# Remodelling a nanobody against an ArsR family regulator

A glutamate near the start of a helix marks this site on an ArsR family transcriptional regulator from candidate-phylum bacteria. In the starting model, one nanobody threonine hydrogen-bonds to it through both side chain and backbone. Every structure and binding effect here is computed, and none is measured.

Target: MLNEVKQLMQSNPHCKVLLNAILGTPYIERQALVKKVGLPAENFEALLKSLEERLIVLELASQAEHSVESRVPKKIYVINPEMEQDIRGILGKS

Starting nanobody: QVQLVESGGGLVQPGGSLRLSCAASGFTFSTSTMGWFRQDPGKEREFVAALEIRYGATAYADSVKGRFTISRDNAKNTLYLQMNNPKPEDTAVYYCARYKRGYYATDPDNYDYWGQGTQVTVSS

Computed backbone of the complex, before any changes:
Amino acid sequence: MLNEVKQLMQSNPHCKVLLNAILGTPYIERQALVKKVGLPAENFEALLKSLEERLIVLELASQAEHSVESRVPKKIYVINPEMEQDIRGILGKS
Amino acid sequence: QVQLVESGGGLVQPGGSLRLSCAASGFTFSTSTMGWFRQDPGKEREFVAALEIRYGATAYADSVKGRFTISRDNAKNTLYLQMNNPKPEDTAVYYCARYKRGYYATDPDNYDYWGQGTQVTVSS
Repeated sequence: MLNEVKQLMQSNPHCKVLLNAILGTPYIERQALVKKVGLPAENFEALLKSLEERLIVLELASQAEHSVESRVPKKIYVINPEMEQDIRGILGKS
Repeated sequence: QVQLVESGGGLVQPGGSLRLSCAASGFTFSTSTMGWFRQDPGKEREFVAALEIRYGATAYADSVKGRFTISRDNAKNTLYLQMNNPKPEDTAVYYCARYKRGYYATDPDNYDYWGQGTQVTVSS
């Protein structure tokens, strides 16, 4: 169990970067997250999807963050609150 | 004490629909992560769907994606699994479970409380 996330981090060094980016900026928008992680689009999409499918990373639709009406809600991201401390523990062991 | 009680199982025809319910008590439902799993005799439990209730984020096994929908009613402390277009392969005992700890909502070992299960049989 614990080893699966560590294995993902070892097999994909950008996994740690992505998780740290979201922990450091909860509710980060997709474009800002892409810039922080610095992966090619295909690699970023695959990594993010794998974390979402396990509910480690939660993708939310933001349309009420400000008064501007948008027909396409922006995607924002947060770490599952029930997993956050365990994720920080793995990441905090630098 | 944590209790999870499934209901709504039974016999369903392929292409029909069935909704499973899981009544929860003894913990704070509205901020939990919960899942549905299923098990055939002689096999290990298989992940079906999970819901992070606070934000409403969902995950589905590839085999049910597009056909099953996990949802909740916070006022009733109840988790649901809407099973549309069921197939004979979906025949199993279905369990709801409360996530305890770990890193993956798809791993049954990360869940500490389980319901008694409800049988779903899809006629062939």

Numbering runs sequentially along each chain. The glutamate is target E82, and the threonine is binder T33 in CDR1. Replacements are always in the binder, and each variant is built on the best design so far, initially the starting nanobody.

## R54Y+A57N+A105L

In CDR2, R54 grazes target P81 and A57 rests on target L58. A105 in CDR3 touches target L55 and makes a backbone-to-backbone hydrogen bond with target R54. These replacements produce much looser predicted binding. No reliable pose emerges, though enlarging the alanines may crowd the interface.

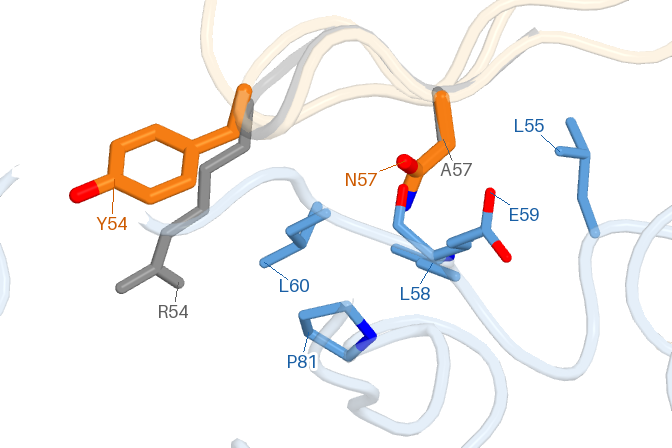
A57N and R54Y are overlaid on the earlier pose near target L58 and P81, with old side chains gray, new ones orange and target residues blue. Only one of the repeated predictions is pictured each time, with dashes for its possible hydrogen bonds; the discussion ignores those that don't recur across predictions.

## R54K+A57I+Y99L

The same CDR2 positions change, along with CDR3's Y99, which lies against target E82 and M83. Honestly, this variant looks like a big step backward in predicted binding. Its placement is uncertain, but branched isoleucine may not fit where alanine meets target L58.

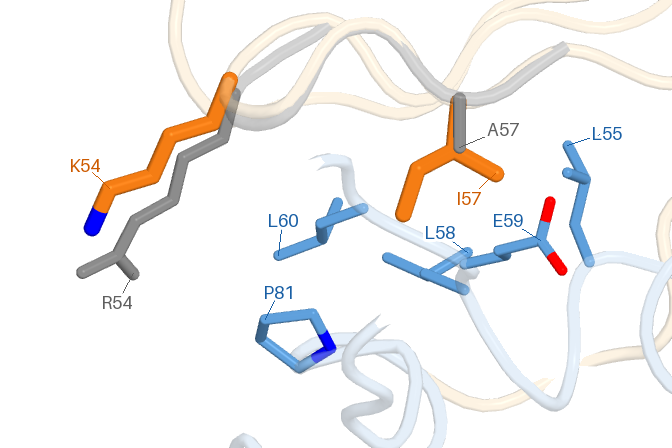
A57I and R54K are overlaid on the earlier pose near target L58 and P81.

## S32G+G102N+Y104R

S32 brushes target E82, G102 in CDR3 skims target M83 and D86, and neighbouring Y104 contacts target E4, V5, R54 and I56. This sequence is predicted to bind far more loosely, with no dependable pose. One possible cause is repulsion between the new arginine and target R54.

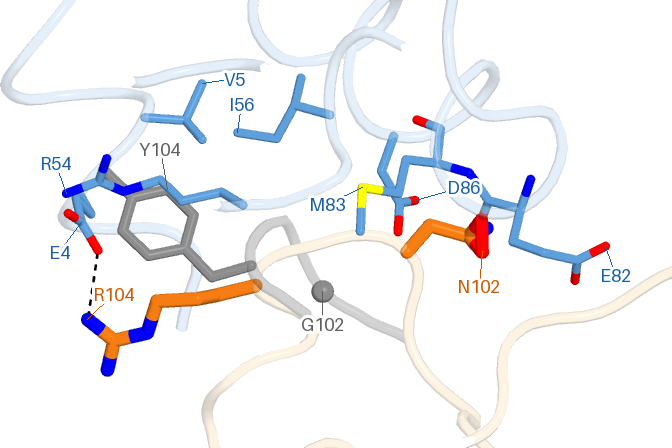
Y104R and G102N are shown with target V5, R54, I56, M83 and D86.

## T33K+R101L+Y103R

T33 hydrogen-bonds to target N80 and E82. In CDR3, R101 just reaches target D86, while Y103 covers target V5, D86, I87 and I90. Predicted affinity decreases sharply, and the pose is unresolved. Lysine probably cannot copy threonine's short-range bonds, and arginine puts charge on a largely nonpolar patch.

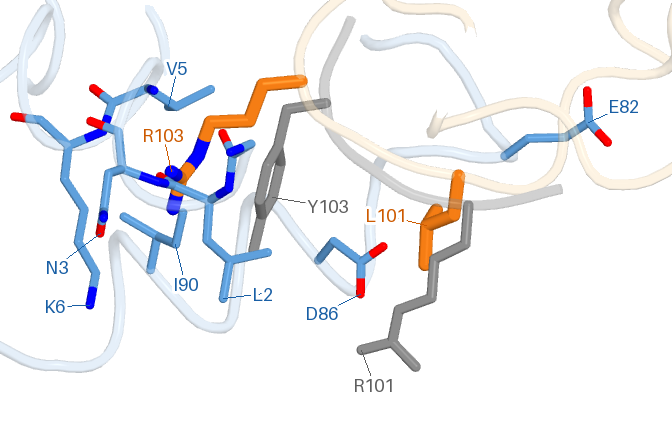
Y103R and R101L are overlaid on the earlier pose near target V5, D86 and I90.

## S32D+R101N+D109E

S32 and R101 lightly touch target E82 and D86, respectively, and D109 in CDR3 rests on target M1. The replacements produce much looser modelled binding, without a credible pose. Adding a negative charge and removing a positive one may be unfavorable beside these acidic target residues.

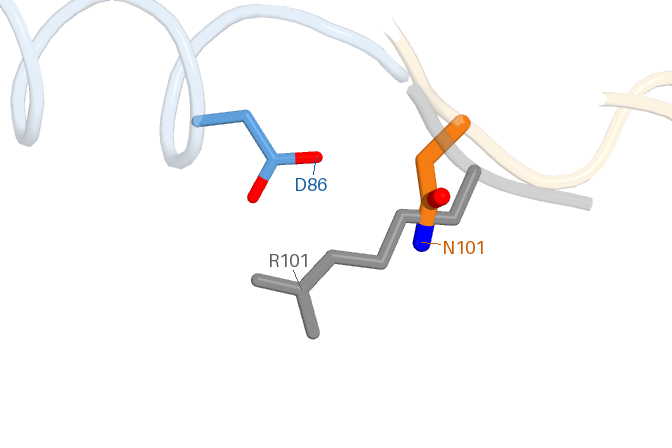
R101N is overlaid on the earlier pose beside target D86.

## E52H+G102Q+Y103V

E52 in CDR2 leans on target L58, G102 sits near target M83 and D86, and Y103 covers the nonpolar patch around target I87. In the model, this looks like a major step backward. No trustworthy pose is available, but valine may be too short for the patch, or glutamine too bulky for glycine's place.

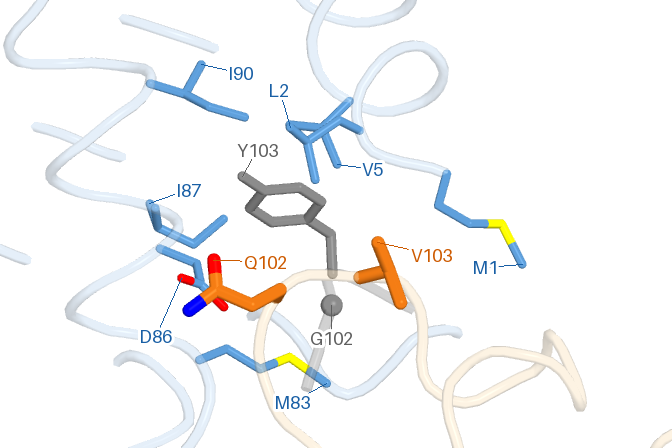
Y103V and G102Q are overlaid on the earlier pose near target V5, D86, I87 and I90.

## Y104P+A105V+N110L

Y104 lies against target V5, R54 and I56, and A105 pairs with the backbone of target R54. N110, also in CDR3, has no lasting target contact. This sequence is expected to bind far more loosely, and its pose is undetermined. Proline followed by branched valine could distort the loop where the backbones meet.

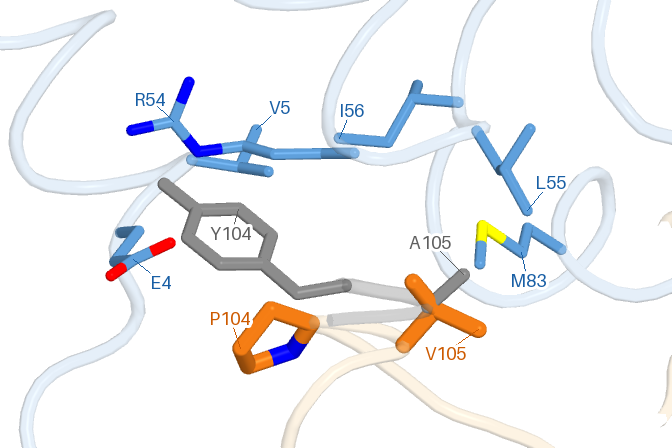
Y104P and A105V are shown with target V5, R54, L55 and I56.

## A59R+R101N+D107N

A59 in CDR2 sits against target E53 and L55, R101 grazes target D86, and D107 in CDR3 contacts target M1. Computed affinity decreases steeply, leaving no convincing pose. Arginine could in principle pair with target E53, but may lack room here.

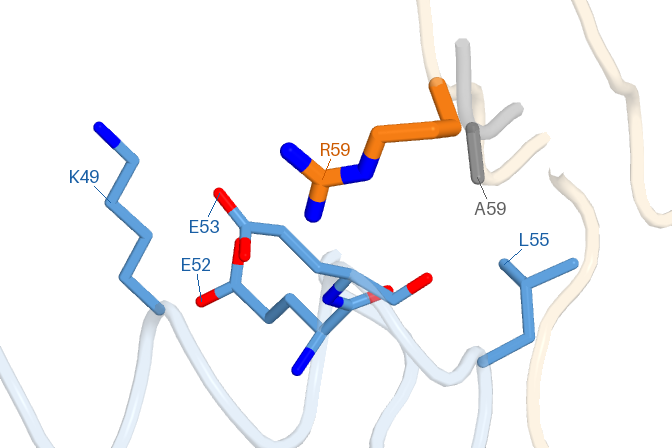
A59R is shown with target K49, E52, E53 and L55.

## S32N+Y99L+Y104D

S32 makes only glancing contact with target E82. Y99 rests on target E82 and M83, and Y104 on target E4, V5, R54 and I56. The replacements produce tighter predicted binding, and this becomes the best design so far.

N32 gains a backbone hydrogen bond to target E82, while L99 only brushes target M83. D104 keeps contact with target R54 and I56 but sits near the like charge of target E4. Binder E52 likewise approaches target E82, framework K65 loses its salt bridge to target E53, and Y103 leaves target V5 and D86. The new bond may help, but the contacts do not fully explain the gain.

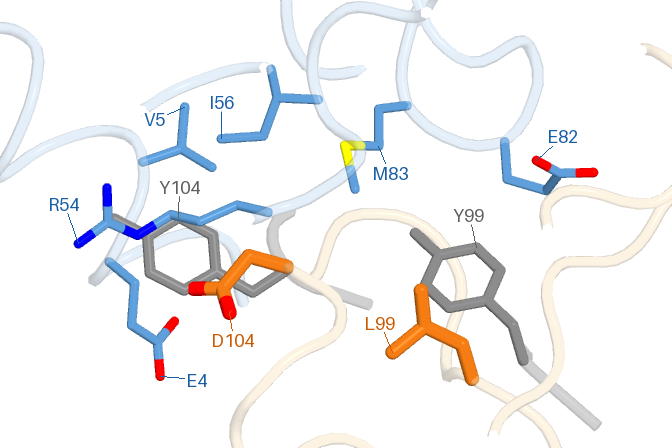
Y104D and Y99L are shown with target E4, R54, I56, E82 and M83.

## N32S+E52H+D104Y

N32 has its backbone bond to target E82, E52 touches target L58 near that same glutamate, and D104 contacts target R54 and I56. Honestly, the prediction looks like a step backward, so S32N+Y99L+Y104D stays.

H52 hydrogen-bonds to target E82, and Y104 to the backbone of target M1, L2 and V5. However, S32 makes no stable contact, and T33 loses its side-chain bonds to target N80 and E82. Those losses plausibly outweigh the additions.

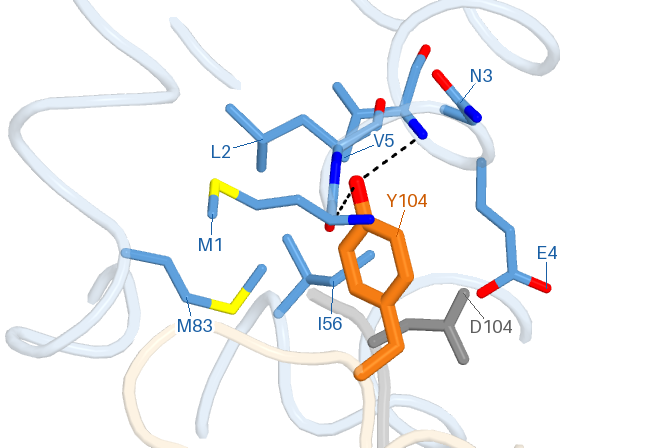
D104Y is shown with target M1, L2, E4, V5, I56 and M83.

## R54W+G102K+N110G

Binder R54 skims target P81, G102 now shares a backbone-to-backbone hydrogen bond with target E82, and N110 brushes target E4. This sequence is modelled to bind much more loosely, with no settled pose. Position 102 may need glycine's small size or backbone freedom.

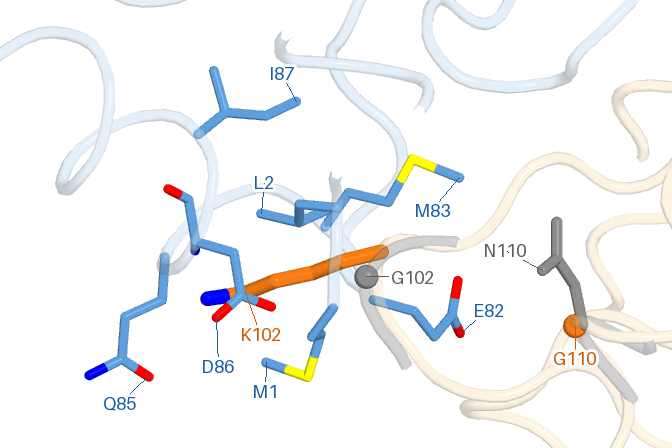
G102K and N110G are overlaid on the earlier pose near target E82, M83 and D86.

## N32D+R54S+Y55N

N32 bonds to target E82, and binder R54 grazes target P81. Y55 in CDR2 hydrogen-bonds to target Y27 and spreads over target L58, L60, V78 and P81. Predicted affinity decreases greatly, and no pose is reliable. Asparagine probably cannot cover the tyrosine's surface, and aspartate may again repel target E82.

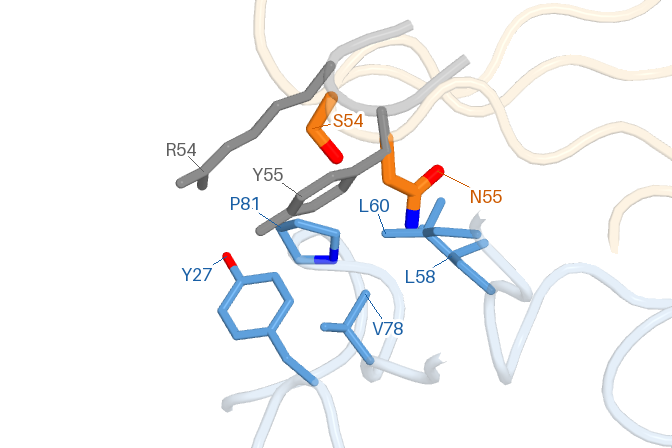
Y55N and R54S are overlaid on the earlier pose near target Y27, L58, L60, V78 and P81.

## E52H+L99Y+D104Y

E52 touches target L58 close to target E82, L99 hardly reaches target M83, and D104 contacts target R54 and I56 near target E4. These replacements produce tighter predicted binding and are carried forward, together with N32.

H52 keeps the target L58 contact without the acidic clash, and Y99 again lies on target E82 and M83. Y104 hydrogen-bonds to target N3 and contacts target V5, R54 and I56. N32 now bonds to target E82 through its side chain. Less repulsion and fuller packing probably contribute. N32S+E52H+D104Y differs from this design only in having S32 and L99, so N32, Y99 or both appear to matter.

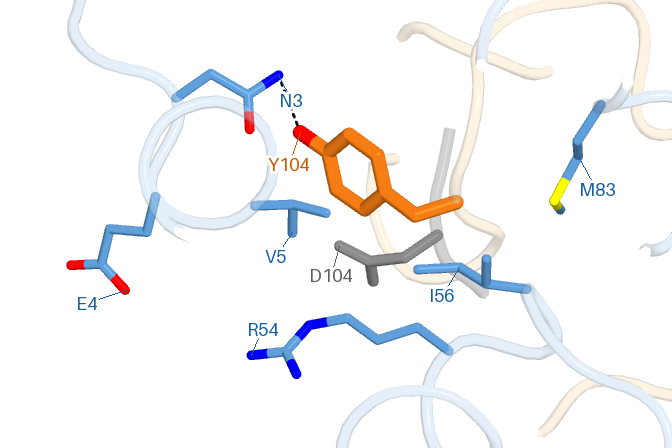
D104Y is shown with target N3, V5, R54 and I56.

## A50V+Y104F+A105G

A50 in CDR2 and A105 both rest on target L55, while Y104 hydrogen-bonds to target N3. The computed result looks like a long step backward, without a dependable pose. Valine may crowd target L55, and glycine may loosen the backbone pairing with target R54. Phenylalanine also lacks the hydroxyl, though acidic residues can serve at 104.

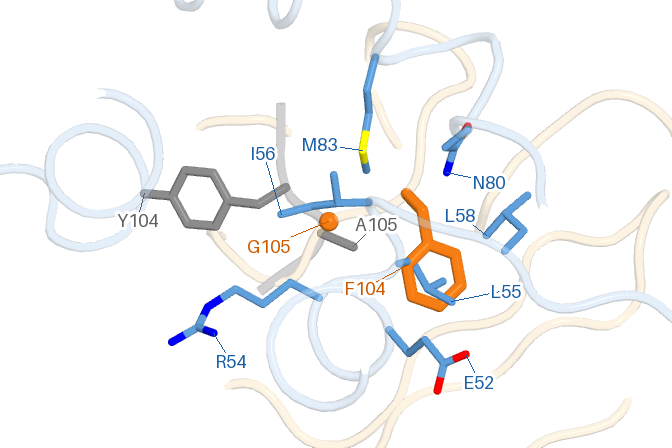
Y104F and A105G are overlaid on the earlier pose near target R54, L55 and I56.

## Y55P+G102L+T106H

Y55 bonds to target Y27 and covers the patch around target L60. G102's backbone now bonds to target D86, and T106 in CDR3 touches target R54. This sequence is predicted to bind far more loosely and cannot be placed with confidence. Losing the ring at 55 and adding bulk at 102 are again suspects.

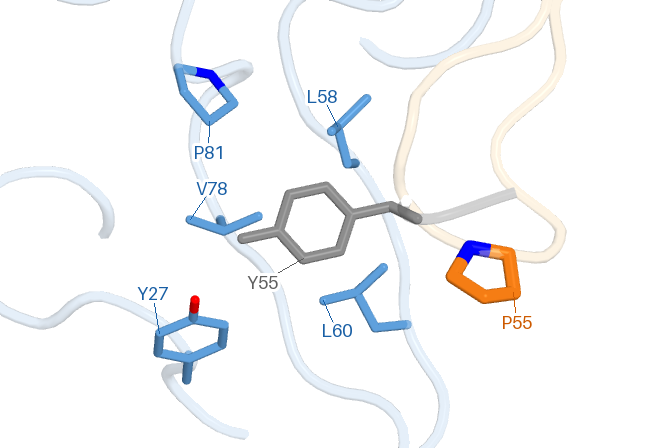
Y55P is overlaid on the earlier pose near target Y27, L58, L60, V78 and P81.

## L51Y+Y103F+Y104E

L51 in CDR2 grazes target L55. Both tyrosines hydrogen-bond to target N3, with Y103 also on target V5, K6, M9, D86, I87 and I90, and Y104 on target V5, R54 and I56. Predicted affinity is roughly maintained, and the best design so far stays.

Y51 remains peripheral, and F103 keeps most of the packing. Both bonds to target N3 disappear, but E104 forms a salt bridge with target R54, which may compensate.

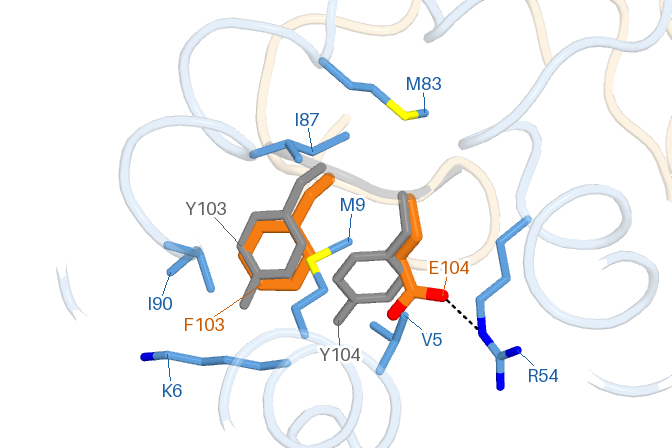
Y103F and Y104E are shown with target V5, M9, R54, I87 and I90.

## N32R+T33A+Y99L

All three original residues meet target E82. N32 and T33 hydrogen-bond to it, T33 also bonds to target N80, and Y99 also touches target M83. The replacements produce much looser predicted binding and are not kept.

The pose shifts: R32 finds no stable partner, and A33 and L99 merely brush target L55. Binder H52 and R101 take up target E82, but Y55 loses its bond to target Y27 and its contact with target L60. Since L99 was tolerated earlier, losing the CDR1 bonds is the likelier cause.

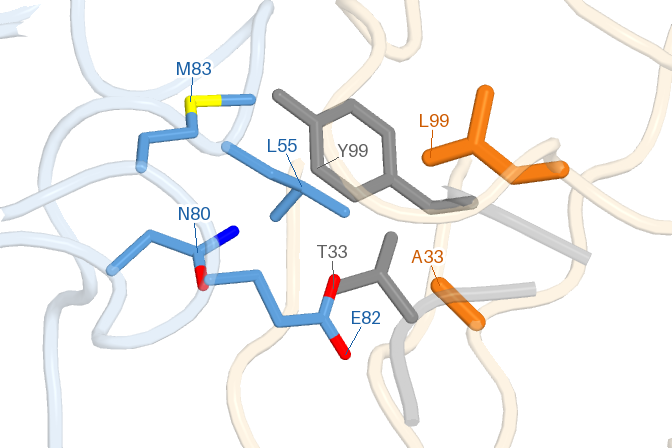
T33A and Y99L are shown with target L55, N80, E82 and M83.

## What the target wants from a binder

The best design overall is the starting nanobody with S32N+E52H. It is predicted to bind far better than the start, with a moderately confident interface.

Final nanobody: QVQLVESGGGLVQPGGSLRLSCAASGFTFSTNTMGWFRQDPGKEREFVAALHIRYGATAYADSVKGRFTISRDNAKNTLYLQMNNPKPEDTAVYYCARYKRGYYATDPDNYDYWGQGTQVTVSS

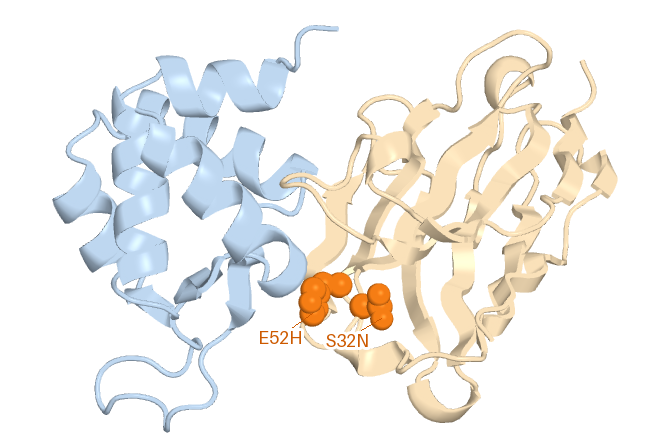
The final complex shows the target in pale blue, the binder in pale orange, and the S32N and E52H side chains as orange spheres.

Because replacements came in groups, each position's preference is an inference. The predictions favor compact, neutral hydrogen-bonding residues, N32 and T33, facing target E82 and N80, with H52 and Y99 alongside. They favor aromatic rings on the nonpolar patches: Y55 over target L58, L60, V78 and P81, and Y103 or F103 over target V5, M9, I87 and I90. Position 104, beside target R54 and I56, accommodates tyrosine or an acidic side chain.

Small residues appear best at binder positions 50, 57, 59, 102 and 105, with A105 pairing backbones with target R54. The predictions argue against adding bulk at those positions, removing the rings at 55 or 103, placing charge at 32 or 33, and putting arginine or proline at 104.